Minibinder variants against an FCB group acyl-CoA thioesterase

The target was an acyl-CoA thioesterase from the FCB group of bacteria.

Target sequence: MGFARRETGERDVASVSPADFAENQKVTVRVRYADTDRMGVVYHANYFAFFESGRTELIRRLWKPYAHLEREGLILPIVEAGCRYHRGAEYDDLLTVCTRIAAVTGARLRFDYAIFRGLEADPLVTGFTVHCFTDRTGKPRRIPPEFMAVLQPYLT

Starting binder sequence: GNGGFSVYIRLDEDGSEITVEVEDPDGQLDPTELLEVALAFLKAFKKQVSGNPKAKAAAQEEIDEVEKELEERQ

Computed backbone of the complex, before any changes:
Amino acid sequence: MGFARRETGERDVASVSPADFAENQKVTVRVRYADTDRMGVVYHANYFAFFESGRTELIRRLWKPYAHLEREGLILPIVEAGCRYHRGAEYDDLLTVCTRIAAVTGARLRFDYAIFRGLEADPLVTGFTVHCFTDRTGKPRRIPPEFMAVLQPYLT
Amino acid sequence: GNGGFSVYIRLDEDGSEITVEVEDPDGQLDPTELLEVALAFLKAFKKQVSGNPKAKAAAQEEIDEVEKELEERQ
């Protein structure tokens, strides 16, 4: 009798706190006016840009810059994403963008995200992205062995 | 409170269609705001699928539909 969580398509991130993330899983972002609407509140879609910052930095820290992977013909387009907004971030907030690898299955890679403001224990925003590994033409491909080795400690 | 709202976007298995859903149990968004949120996320998602031409086209089709609906409400 299975736990109903699917390896892809899962809409929610489990409840988390800053202590659940290692330092190499965190990046800080100071909110700028360019991130916000006229009232100084971060545009909802702009959190995907914050997620991207977290994920690309995590990949850089664990292996190498994502731009290098793309030049080598390994593309990670998103096939699924979700975002839950509890509270909005505002101009000049200092955010911690926490990112971790949640699952690797076949040709798919899932990242989970949580964004915290200052020292607050509860996240402002949580989310996830699911990526499918492809070549430059969009054809699915297997995760390369050297990348799988980087991901191995994060597998269950 | 603990409410808030959620956005979910998924590409179907063959890459030809996109599903976007906005869940707003506390009624924080009026119908026009719901469409505007969906549109913003579709545009962000399209940017993130840059290596998948089929998905970019599917995202653009959905963007066009939402923009048409928004235009009709104005």

All structures and outcomes here were predicted by computation, and none was measured in an assay.

Swapping in G3E was predicted to leave an equally good binder, so the starting design remained the reference, against which each variant was compared. The binder's loop glycine had only grazed target R84 and Y85, and the glutamate lay just as loosely beside R84 and H86.

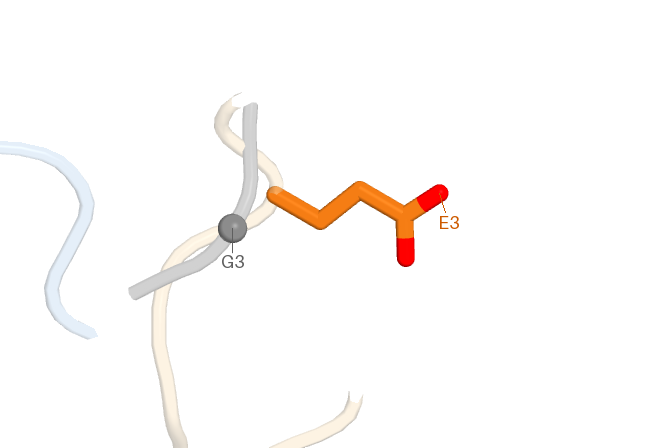
G3E, with no target residue near enough to draw; close-ups show the old side chain in gray, the new one in orange and target residues in blue. Only one of the repeated predictions is pictured each time, with dashes for its possible hydrogen bonds; some don't hold up in repeat predictions, and the text doesn't count them.

Modeling suggested that, upon N2T, the binder retained its affinity, and the reference stood. Asparagine and threonine, both small and polar, made only glancing contact with target R84 and H86 from this loop position.

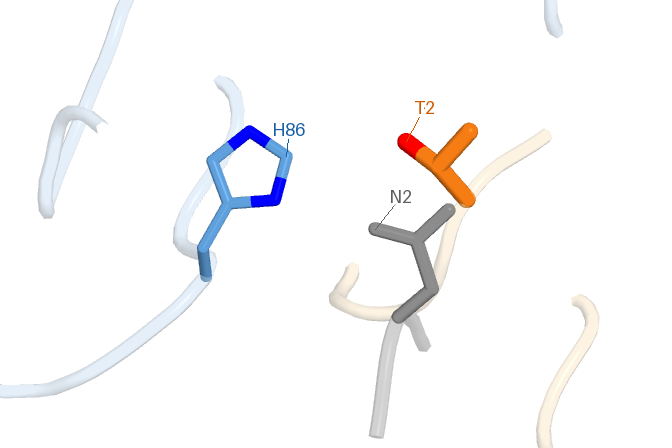
N2T beside target H86.

Predicted binding after Q48A was about the same, and the replacement was not kept. The glutamine, in the binder's first helix, had hydrogen-bonded to target E52 and R55 and rested against I78, whereas alanine merely brushed I78. Those polar bonds apparently added little, perhaps because water could satisfy the same groups.

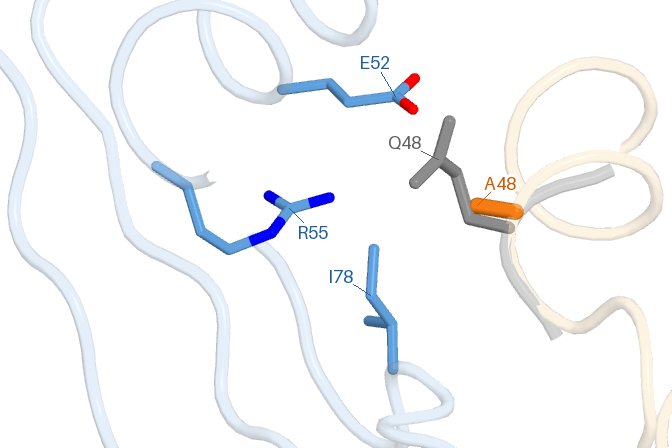
Q48A with target E52, R55 and I78.

I9A made no real difference to computed binding and was not adopted. This residue in the binder's first strand held target A81 through a backbone hydrogen bond, which alanine formed too. Nearby, binder F41 exchanged target Y85 for A81 and G82, and binder F45 reached target E80.

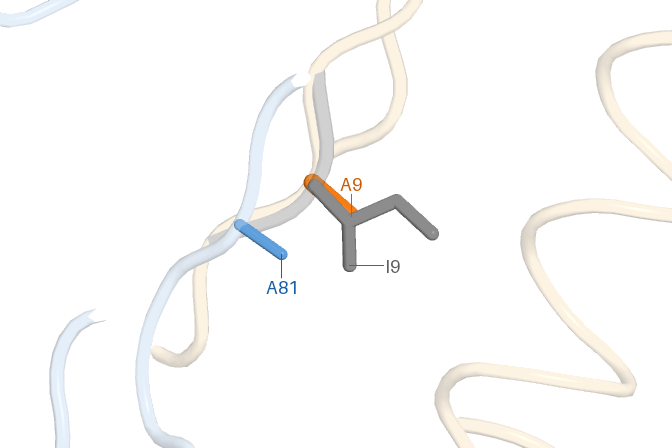
I9A at target A81.

For F5Y+I9A+G51D, the prediction was that binding went up, and this variant became the reference. In the binder's first strand, Y5 kept the phenylalanine's backbone bond and packing with target Y85 but lost touch with H44. A9 kept its bond to target A81, and binder F41 and F45 shifted as they had with I9A alone. The binder's loop residue G51 had skimmed target D135 to G138, while D51 had no lasting partner. These contacts did not explain the gain, and no single replacement could be credited.

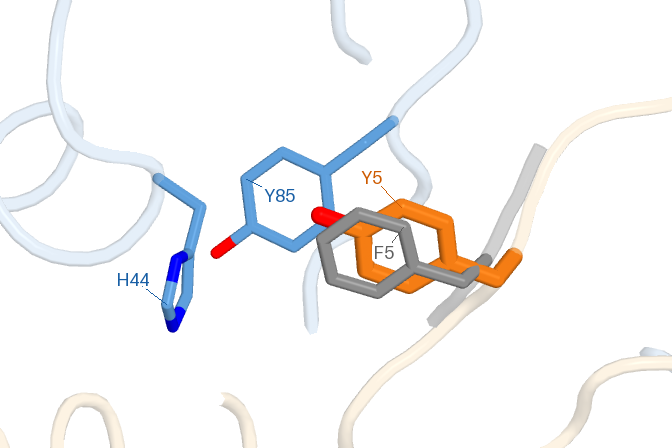
F5Y with target H44 and Y85.

Swapping in V7T+E21V+F45R was predicted to leave a far weaker binder, and the reference was unchanged. The variant could not be placed reliably on the target, so only the former contacts were known. Binder V7 had shared a backbone bond with target C83, binder E21 had formed salt bridges with target R6 and R11, and binder F45 had covered target I78 to A81. Removing a charge partner for the arginines or pushing a charge onto a largely nonpolar patch could each have been costly, but the replacements were not separated.

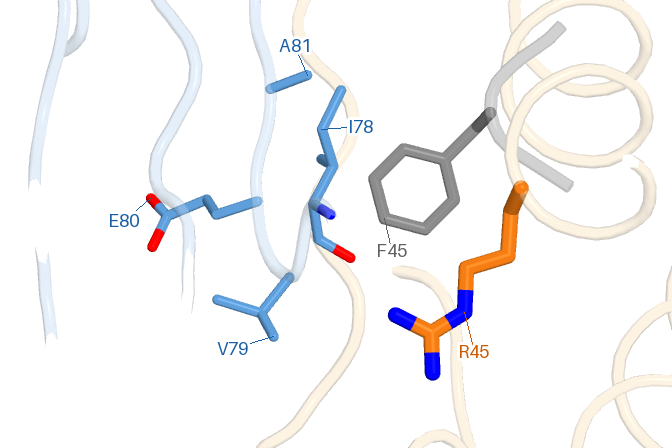
F45R with target I78, V79, E80 and A81, the variant laid onto the earlier design's pose.

Modeling suggested that, upon G3E in the F5Y+I9A+G51D background, the binder gained affinity, and this variant became the reference. The backbone hydrogen bond at binder position 3 moved from target H86 to R84. Binder E23 gained a salt bridge to that arginine, while binder V22 lost contact with target F3. Because G3E had been neutral in the starting design, its benefit seemed to depend on the background, possibly through how the loop sat.

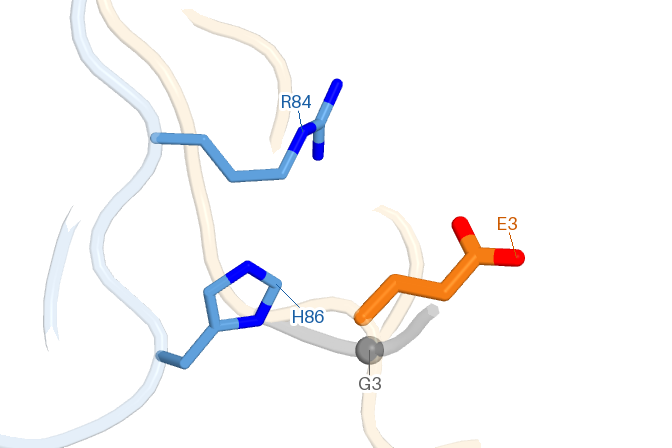
G3E with target R84 and H86.

Predicted binding after F45W was weaker, and the phenylalanine stayed. Tryptophan covered the same target stretch, I78 to A81, from the binder's first helix. However, binder Q48 lost its backbone bond to target I78, binder S50 left target P77, and binder V37 lost a hydrogen bond to target H44, although binder Y5 gained one. The larger ring may have pushed the end of the helix away from the target.

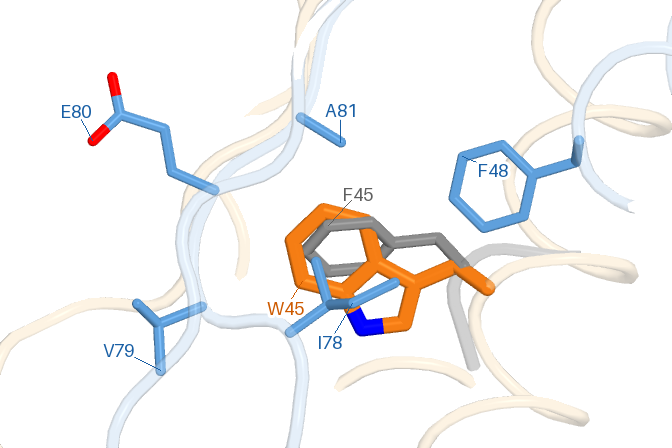
F45W with target F48, I78, V79, E80 and A81.

A40Q made computed binding stronger and was carried into the reference. The alanine, in the binder's first helix, had touched target Y43. Glutamine instead lay against target H44 and A45 and hydrogen-bonded to their backbone, a reach and polarity that probably accounted for the gain. Binder Y5 also picked up packing and a hydrogen bond with target H44, while binder V37 gave up its bond to H44 and met target Y85.

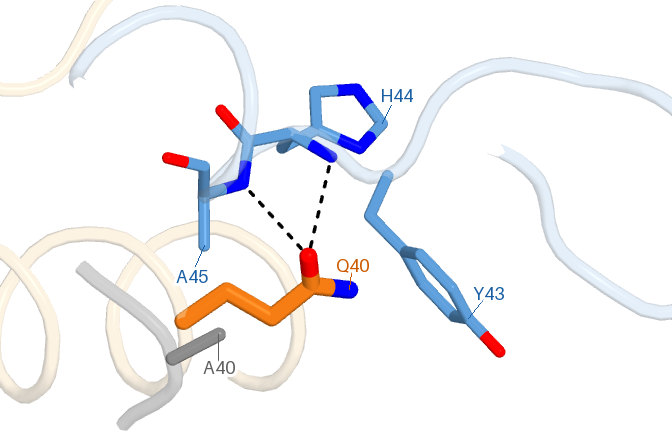
A40Q with target Y43, H44 and A45.

For F45W in the reference that now held Q40, the prediction was that binding went down, and it was set aside. Tryptophan still spanned target I78 to A81, and again the binder lost the Q48 backbone bond to target I78 and the S50 contact with target P77. New contacts from binder L11 to target V79 and binder Q48 to target E52 did not compensate. The repeated losses supported the idea that this site had little room for a larger ring.

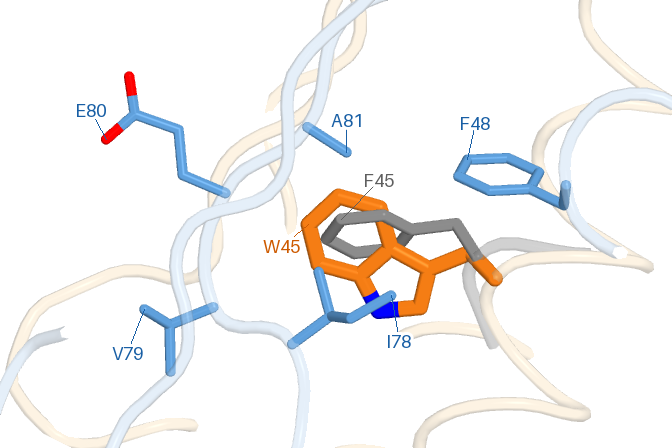
F45W in the Q40 background, with target F48, I78, V79, E80 and A81.

Swapping in V49S was predicted to leave a weaker binder, so the valine was kept. Both side chains, in the loop after the binder's first helix, only grazed target P77 and I78. Binder L11 even gained contact with target V79, as did binder V22 and A38 with target F3. The contacts did not explain the loss, though the nonpolar valine may have helped shape the loop.

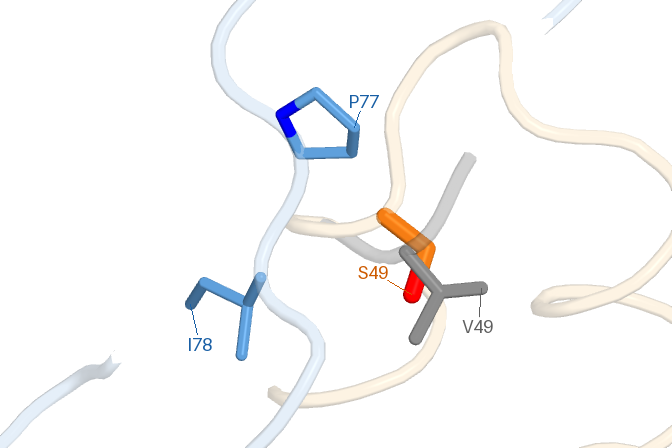
V49S beside target P77 and I78.

Modeling suggested that, upon G1H, the binder retained its affinity, and the reference stood. The binder's terminal glycine had no regular partner, whereas histidine touched and hydrogen-bonded to target D122, and binder N2 settled against target H86. Contacts at a chain end, which is often mobile, may have been too loose to matter.

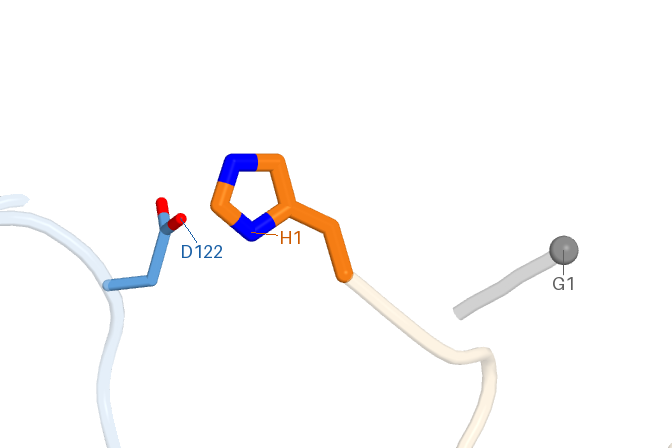
G1H with target D122, the old binder laid onto the new pose.

Predicted binding after Q40E+Q48A+N52F was far weaker, and the variant was dropped. Binder E40 still hydrogen-bonded to the backbone of target H44 and A45 but no longer packed against A45. Binder A48 stayed against target I78 but lost the glutamine's bonds to R55 and the I78 backbone. In the binder's loop, F52 met target P77, T134, T137 and G138, where asparagine had had no persistent contact. A charge placed against the target's backbone may have been costly, but this variant could not assign the blame.

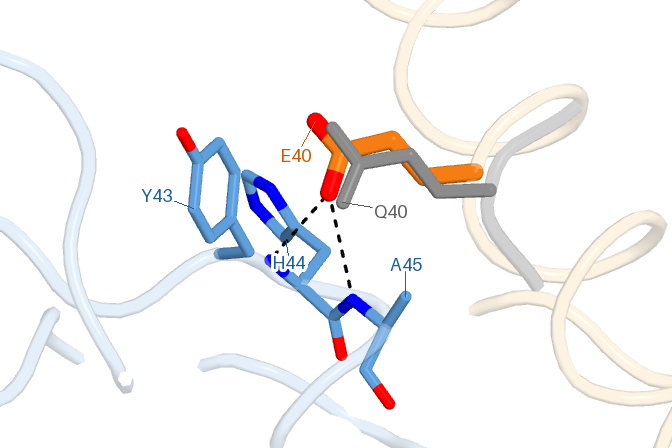
Q40E with target Y43, H44 and A45.

Q48A+E62K+L70I made no real difference to computed binding and was not adopted. Binder A48 lost the hydrogen bond to target R55 but kept both the packing and the backbone bond with I78. In the binder's second helix, E62 had brushed target M1 and G2, K62 stayed clear, and neither leucine nor isoleucine at position 70 engaged the target. As with Q48A alone, the glutamine side chain appeared dispensable.

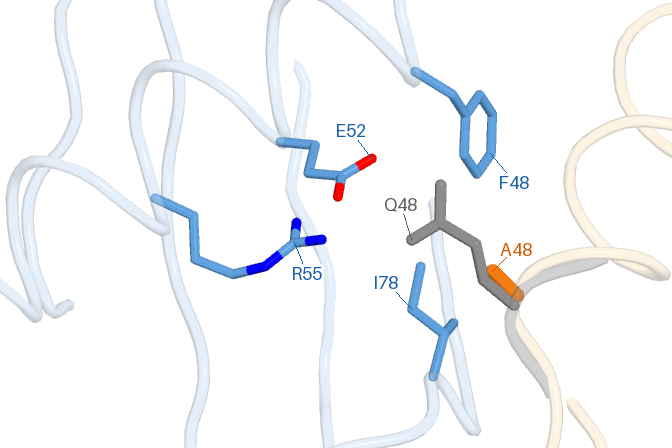
Q48A with target F48, E52, R55 and I78.

For N52F alone, the prediction was that binding went down, and the asparagine stayed. The ring gave this previously unengaged binder position contacts with target P77 and T134, and binder L11 gained target V79, but binder S50 lost P77. The phenylalanine may have displaced the loop from a better position. The loss was smaller than with Q40E+Q48A+N52F, suggesting that N52F accounted for only part of that drop.

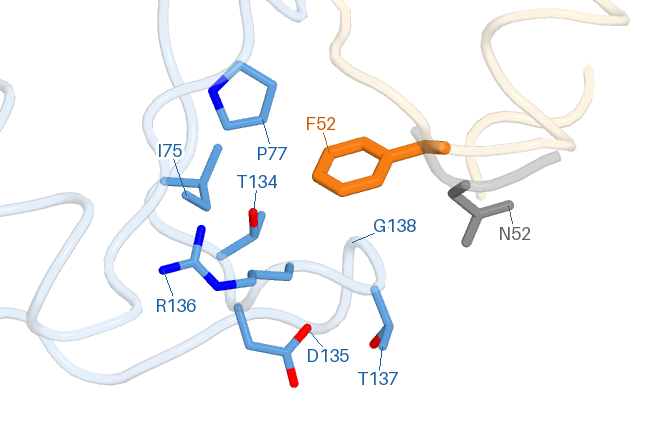
N52F with target I75, P77 and T134 to G138.

Swapping in E72A was predicted to leave an equally good binder, and the reference stood. Neither residue at this position, near the end of the binder's second helix, made sustained contact with the target.

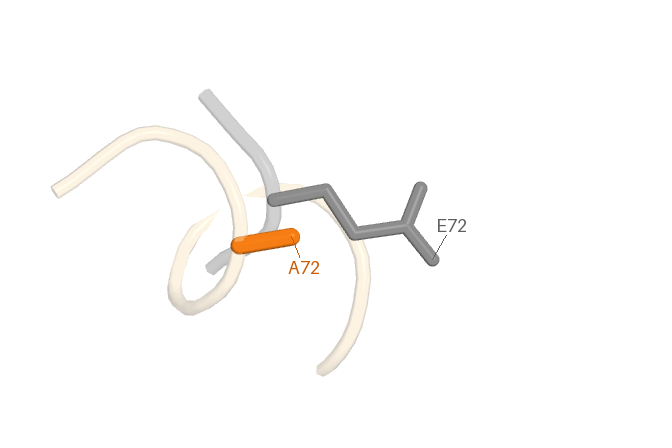
E72A, with no target residue near enough to draw.

The best design overall carried G3E+F5Y+I9A+A40Q+G51D. It had a confidently modeled interface and was predicted to bind far better than the starting design.

Final binder sequence: GNEGYSVYARLDEDGSEITVEVEDPDGQLDPTELLEVALQFLKAFKKQVSDNPKAKAAAQEEIDEVEKELEERQ

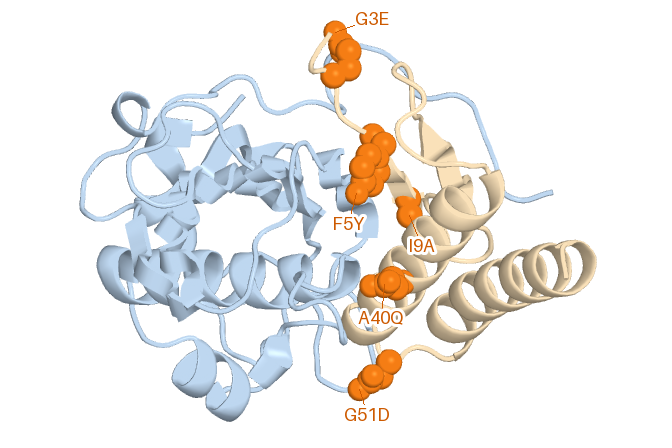
The whole final complex, with the target in pale blue, the binder in pale orange and side chains that differ from the start as orange spheres.

The predictions favored a binder whose first strand paired with the target's, with backbone bonds from binder positions 5, 7, 9 and 11 to target Y85, C83, A81 and V79. Alanine sufficed at binder position 9, and the best design had tyrosines at 5, against target H44 and Y85, and at 8, against target R11, E80 and F128. In the first helix, the models preferred glutamine to alanine at 40, where it reached the backbone of target H44 and A45, and phenylalanine to tryptophan at 45, over target I78 to A81. Binder F41 sat against target F48 and A81 to C83, and binder E21 and E23 paired with target R11 and R6, though none of these was tested alone. Glutamate at binder position 3 helped only in the F5Y+I9A+G51D background.

The predictions disfavored serine at binder position 49, phenylalanine at 52, and the combinations that put arginine at 45 or glutamate at 40. They were largely indifferent to the replacements tried at binder positions 1, 2 and 48 and in the second helix.